User: An arginine with another on either side of it along a helical stretch stands out on the surface of this target, a phosphohydrolase from Pseudomonadota.

The target sequence is: MPDIEETKEWVGLLHAGQVDKTGAPYITHVMGVYERLCRLFPEAGIDVRLAALLHDTVEDCDISPDDLRARGYSENTIAIVEAVTIDPSDGFTYQQRMENLAATGPLAAVQVKVCDLMDNSDPVRLAKLPPERAQSLAKRYQRALEVMRKRLSRG

The starting minibinder is: GDDDKDPLGFLKYLIAELKNITTALASGDPKKIKNGKEDAKELAVDAKYLVDMIKDKVAAGFIVDDAPELIEIAKLIEARAKLLAQ

Computed backbone of the complex, before any changes:
Amino acid sequence: MPDIEETKEWVGLLHAGQVDKTGAPYITHVMGVYERLCRLFPEAGIDVRLAALLHDTVEDCDISPDDLRARGYSENTIAIVEAVTIDPSDGFTYQQRMENLAATGPLAAVQVKVCDLMDNSDPVRLAKLPPERAQSLAKRYQRALEVMRKRLSRG
Amino acid sequence: GDDDKDPLGFLKYLIAELKNITTALASGDPKKIKNGKEDAKELAVDAKYLVDMIKDKVAAGFIVDDAPELIEIAKLIEARAKLLAQ
Repeated sequence: MPDIEETKEWVGLLHAGQVDKTGAPYITHVMGVYERLCRLFPEAGIDVRLAALLHDTVEDCDISPDDLRARGYSENTIAIVEAVTIDPSDGFTYQQRMENLAATGPLAAVQVKVCDLMDNSDPVRLAKLPPERAQSLAKRYQRALEVMRKRLSRG
Repeated sequence: GDDDKDPLGFLKYLIAELKNITTALASGDPKKIKNGKEDAKELAVDAKYLVDMIKDKVAAGFIVDDAPELIEIAKLIEARAKLLAQ
């Protein structure tokens, strides 16, 4: 099973050349999510910490769940990554996906998604966008965070 | 995420969202309708941003394949999303 440092190296390669909505290297977002998870959920096990690093690989990097399995990641890590992966063709709106995850998803996936939403809604990052876009994204992320936080309060 | 894609990828994401919002608004479920109207407001902003992003890239000298067609489709998405949000 790959460890944290091996996984950091690999996701750095997978996301090489990818930029976020502000033009910053995408690995900065990936590491921000991981660091928030470790800080906010210090008792999160290795599988959850690995999933935070891997959380956009299936969505963005032409990586399948079977590719993660072949690399030696546990079924628990893979399940968390799958639970946080957005497929726009799944017939759900963005908010419906967030509500579905909060309602029935693994607690660990909710923890990863909260960290993802907090990193995406960082005021410094949003301030780099046109004001109307920043306001719309901030509202989208806050609506999603509300349902995730309610789930975290009940376990 | 999907909003980090190149212009064509972003447009494809917006087309998928428009379809899914339309389905939510036709569902008869009050919660899906309420959320769908908010989602439509957000989609209109996203589509307007895509139009502006393509125009800015072209003005800066970048090549955006089929830029006039992408702009036209994004403007149609914006207009449709505004109607759905009412």

How do the two meet?

Model: That arginine is the target's R140, between R133 and R143, and acidic residues on binder helix 2 face all three. Helix 1 lies along the target loop from P88 to T93, while the binder's N-terminal tail reaches target K21 and Y26. All structures and outcomes here come from computer prediction, with nothing measured in an experiment.

User: What happens to a binder mutant with A16S, N20D, E38Y and D39N?

Model: It is predicted to bind far more weakly, and is dropped. Originally, binder A16 rests on target P88, N20 hydrogen-bonds to the loop backbone, E38 lies against R143, and D39 engages T93 and R143. The mutant has no reliable placement, and no single swap can be blamed.

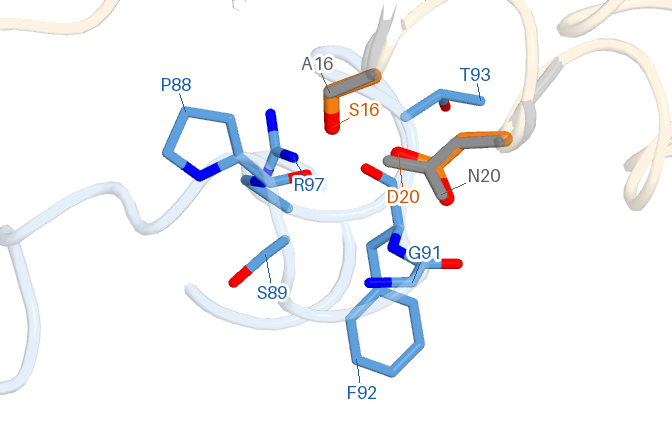
N20D and A16S are overlaid on the earlier pose near P88, F92 and T93, with old side chains gray, new ones orange and target residues blue. In every panel, a dashed line is a polar contact in that particular model; only those that persist from model to model count as bonds in the text.

User: And F10Y, A16L, N20D and E42S together?

Model: Predicted affinity again decreases sharply, leaving no trustworthy pose. Binder E42 can no longer pair with target R140 and R143, and aspartate at 20 lacks asparagine's hydrogen-bond donor. Either could matter, as could the other swaps.

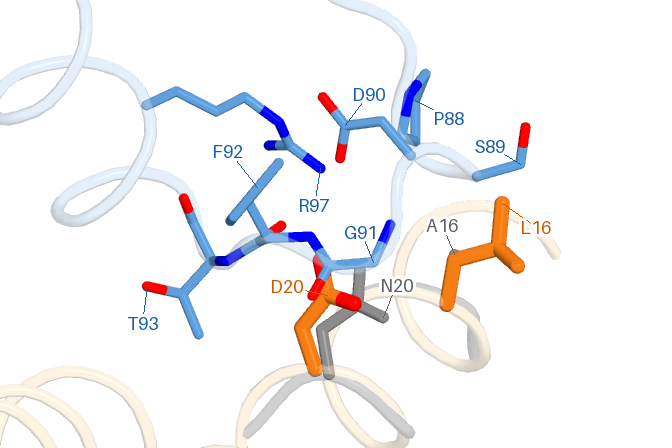
N20D and A16L are superimposed on the earlier pose beside target P88, F92 and T93.

User: What does A24L do alone?

Model: The modelled interaction gets weaker. Binder A24 only grazes target T93 and Q96. Leucine packs against Q96, but binder N20 loses its hydrogen bond to the P88 backbone, suggesting that the bulk shifts helix 1. Alanine stays.

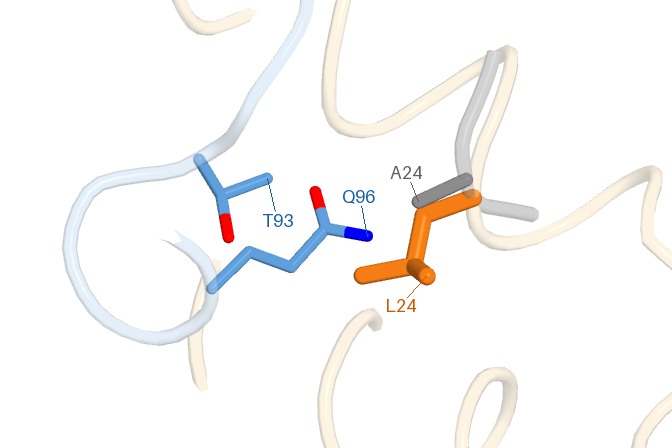
A24L is shown with target T93 and Q96.

User: How about D46N?

Model: It is expected to reduce affinity greatly. Binder D46 forms salt bridges with target R133 and R140, and with asparagine the complex becomes uncertain. The two side chains are nearly the same shape, so the charge is probably what counts.

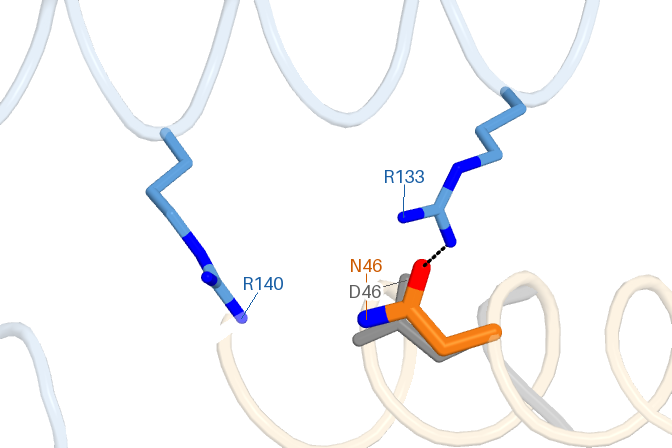
D46N appears beside target R133 and R140.

User: What about D2N?

Model: This mutant is predicted to bind more tightly and becomes the best design so far. Binder D2 hardly reaches target E59 and I86, whereas N2 hydrogen-bonds to E59 and packs against P88. Binder G1 also gains a backbone hydrogen bond to target D60, and D4 a salt bridge to K21. Removing a negative charge probably lets the tail settle beside the acidic E59 and D60.

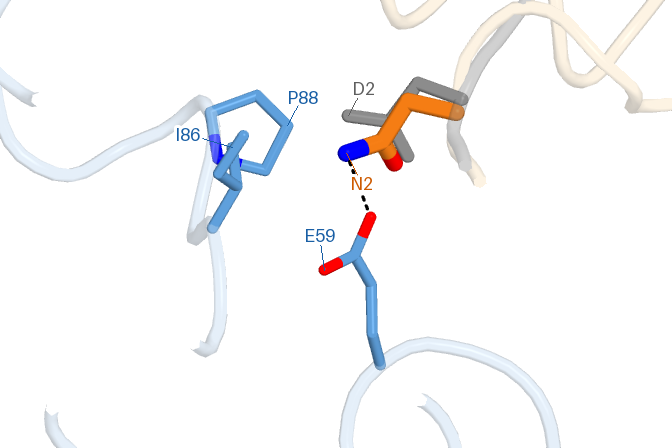
D2N is drawn with target E59, I86 and P88.

User: With N2 in place, what does G1S do?

Model: Predicted affinity is essentially unchanged, so glycine stays. Either residue bonds to target Y26 and D60 through its backbone, which may explain the tolerance. Binder D3 gains a salt bridge to R140 without evident benefit.

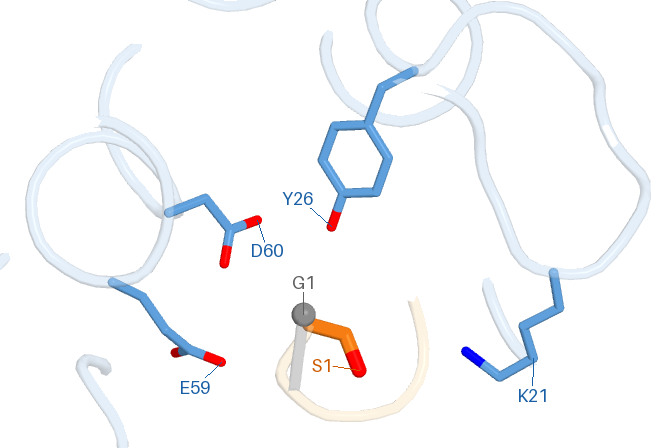
G1S is shown near target Y26, E59 and D60.

User: And N35R?

Model: The modelled interface deteriorates badly. Binder N35 lies against target Q95 and hydrogen-bonds to E99. Arginine keeps only the packing and brings positive charge near R143. Repulsion may unsettle the area: despite new tail contacts, binder D39 loses its salt bridge to R143, I21 its packing on T93, and E42 its packing on R140. N35 is retained.

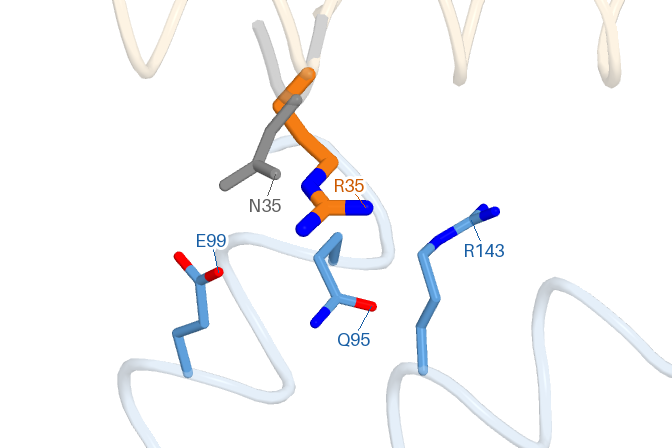
N35R is pictured among target Q95, E99 and R143.

User: What does D46W give?

Model: A mutant predicted to bind much more weakly, with no convincing pose. Tryptophan can stack against arginine, but here that apparently cannot replace the salt bridges to target R133 and R140.

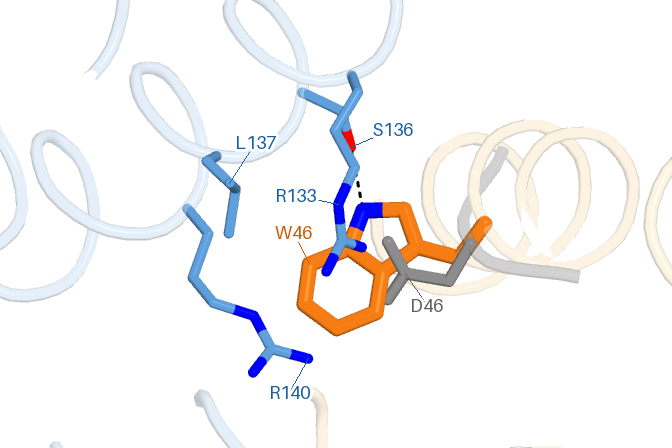
D46W is shown with target R133, S136, L137 and R140.

User: Suppose K5R, N20S, K32Y and E42R come together?

Model: Predicted affinity decreases steeply, and none is kept. Binder R5 gains a hydrogen bond to the target's E59 backbone and Y32 packs against Q96, but S20 loses asparagine's bond to P88. R42 trades its salt bridges for a like charge beside R140. Binder E17, D46 and K48 also lose polar contacts. The charge reversal is a plausible culprit, though it is not isolated.

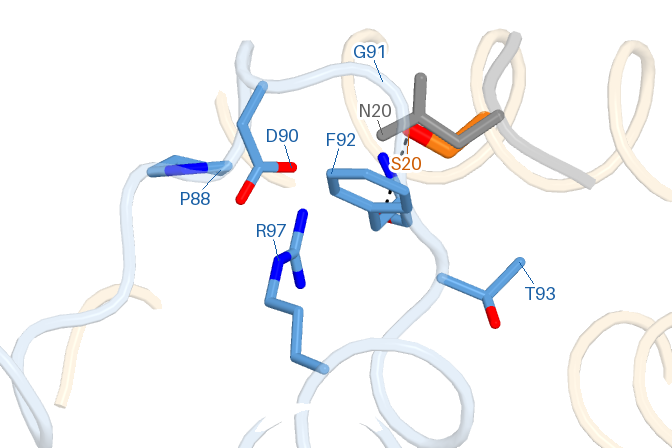
N20S is drawn against target P88, G91, F92 and T93.

User: How does Y13M fare?

Model: The swap is expected to reduce affinity. Binder Y13 packs against target P88, while methionine finds no lasting contact, and binder D4 loses its hold on K21. An aromatic ring probably suits the proline better than a flexible chain, so tyrosine remains.

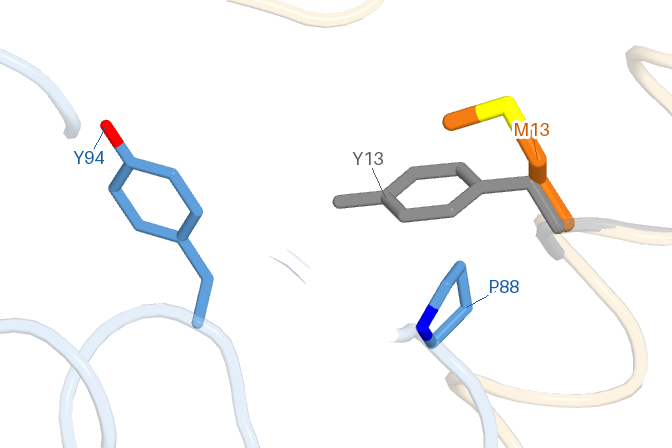
Y13M appears with target P88 and Y94.

User: And D46V?

Model: The modelled interaction gets far weaker, and the binder cannot be placed reliably. Like asparagine and tryptophan, valine offers target R133 and R140 no negative charge, the likeliest common explanation.

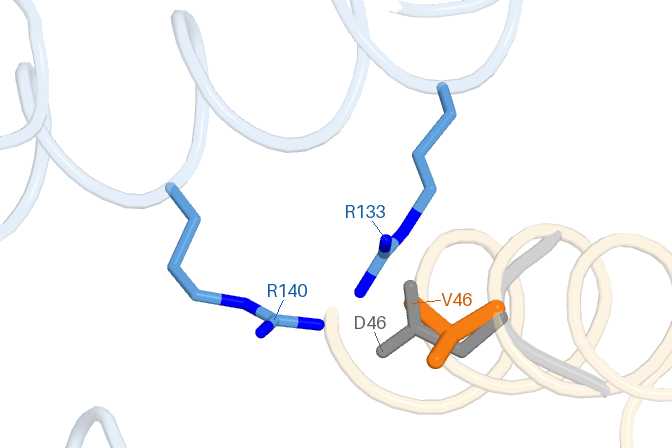
D46V is overlaid on the earlier pose next to target R133 and R140.

User: What about G1S, A16Y, D66N and L83K?

Model: The modelled interface improves, making this the best design so far, with all four swaps carried forward. Binder Y16 extends alanine's contact with target P88 to S89. S1 keeps the same backbone bonds, and positions 66 and 83 make no lasting target contact before or after. The tyrosine is a tempting explanation, but it is not tested alone.

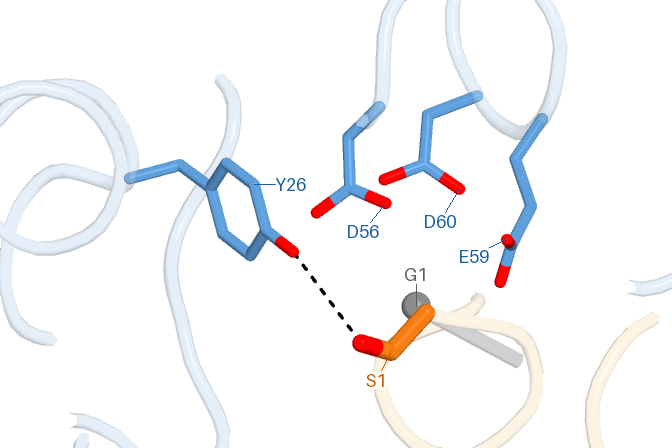
G1S is pictured with target Y26, D56, E59 and D60.

User: On that background, what do Y13F, N35L, E38G and D39Y do?

Model: They are expected to reduce affinity drastically, and are discarded. The mutant has no dependable pose. It removes the polar groups through which binder N35 and D39 engage target E99, T93 and R143, but the side chains resting on P88 and R143 change too, so the cause is unresolved.

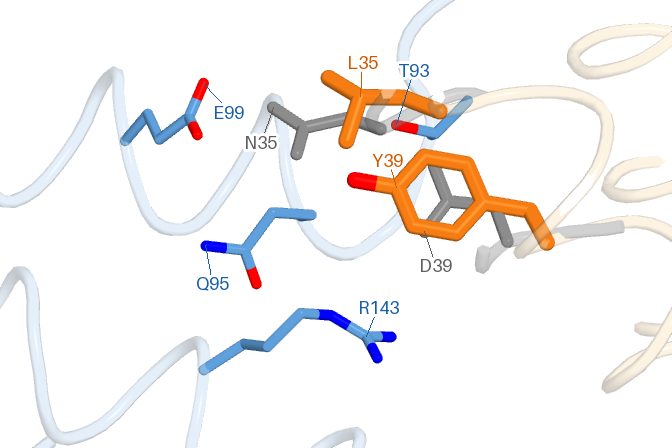
D39Y and N35L are shown near target T93, Q95, E99 and R143.

User: And E38F by itself?

Model: The modelled interaction holds about steady, so glutamate stays. Both side chains lie against target R143, suggesting that this contact does not need a charge.

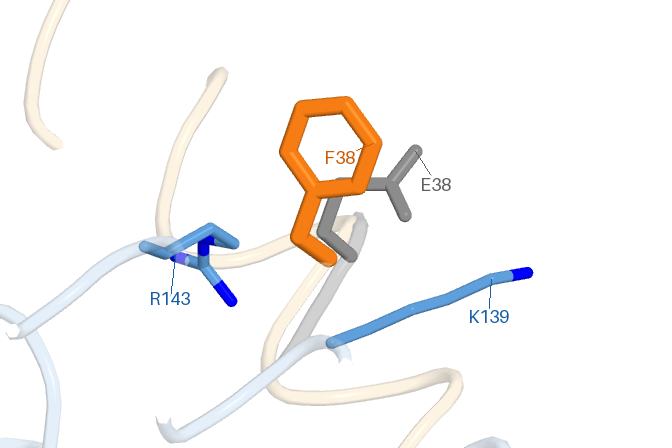
E38F is drawn beside target K139 and R143.

User: What about E38R?

Model: Predicted affinity is again about the same, and the swap is not adopted. Arginine still packs against target R143 despite their like charges, while binder D39 loses its bonds to T93 and R143, and E42 its packing on R140. The contacts do not explain why this costs so little.

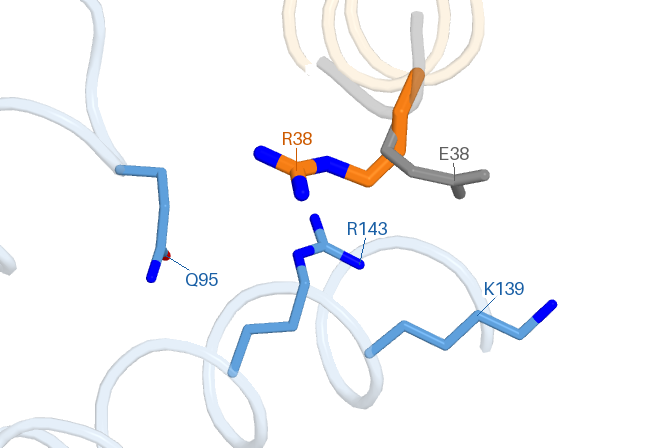
E38R is shown with target Q95, K139 and R143.

User: How about N20T, A24I, K31H and K48E?

Model: That mutant is predicted to bind far more weakly and is set aside. Binder T20 still packs against the target loop but lacks asparagine's bonds to the P88 and F92 backbone. I24 remains marginal, H31 loses a faint contact with E99, and E48 puts negative charge near target E132. Lost hydrogen bonds and repulsion may both contribute.

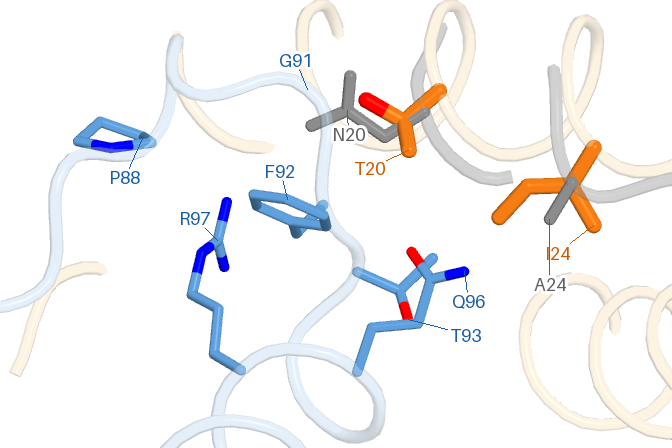
N20T and A24I appear alongside target P88, F92, T93 and Q96.

User: What does F10D do?

Model: The modelled interface deteriorates, so phenylalanine stays. Binder F10 merely brushes target R133, and aspartate makes no stable contact. In the tail, S1 loses its bond to target D60, N2 its packing on P88, and D3 its salt bridge to K21. Perhaps the ring helps position the tail.

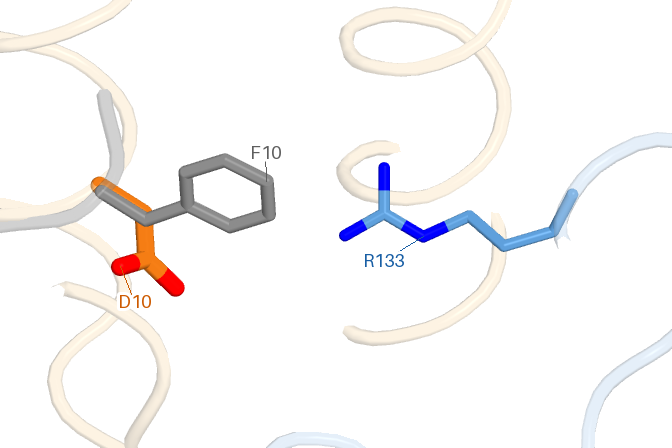
F10D is pictured with target R133.

User: And D39E?

Model: Predicted affinity increases greatly, and the swap is kept. Binder D39 hydrogen-bonds to target T93 and pairs with R143. Glutamate gives up that salt bridge but keeps T93, adds hydrogen bonds to the backbone of Y94 and Q95, and packs against Q95. The extra methylene probably brings the carboxylate within reach of backbone NH groups near the start of a target helix, a favorable place for negative charge.

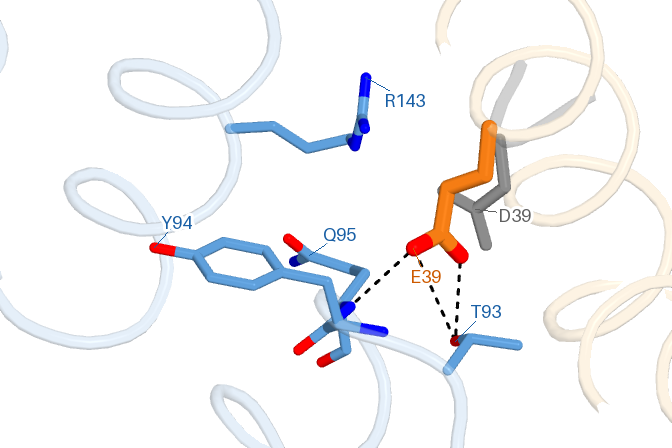
D39E is shown among target T93, Y94, Q95 and R143.

User: Which design is best overall, and what does this target want?

Model: The D39E mutant, which also carries G1S, D2N, A16Y, D66N and L83K, has a confidently modelled interface and is predicted to bind far more tightly than the start.

Its sequence is: SNDDKDPLGFLKYLIYELKNITTALASGDPKKIKNGKEEAKELAVDAKYLVDMIKDKVAAGFIVDNAPELIEIAKLIEARAKKLAQ

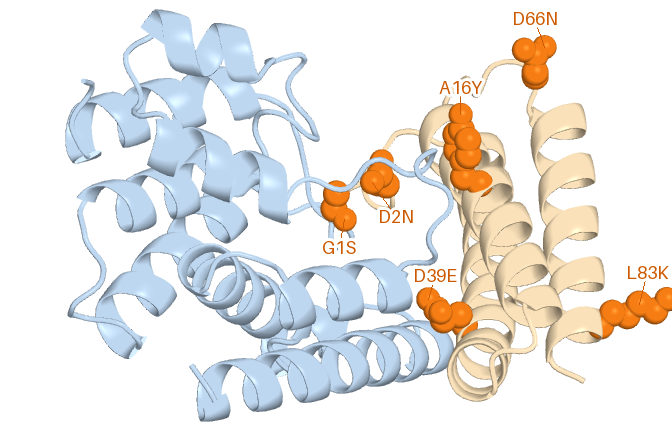
The final complex has the target in pale blue, the binder in pale orange and side chains differing from the start as orange spheres.

On binder helix 2, the predictions favor aspartate at 46 for target R133 and R140, glutamate at 39 for T93 and the Y94 and Q95 backbone, and asparagine at 35 for E99. Glutamate at 42 also suits the arginines, though it is only replaced alongside other swaps. Position 38 tolerates phenylalanine or arginine.

On helix 1, they favor tyrosine at 13 against target P88, phenylalanine at 10 and a small residue at 24. Tyrosine at 16 and the backbone-bonding asparagine at 20 fit the target loop, with support only from combined swaps. In the tail, asparagine at 2 suits target E59.

The predictions argue against removing the charge at binder position 46, placing arginine at 35 or leucine at 24, and putting aspartate at 2 or 10.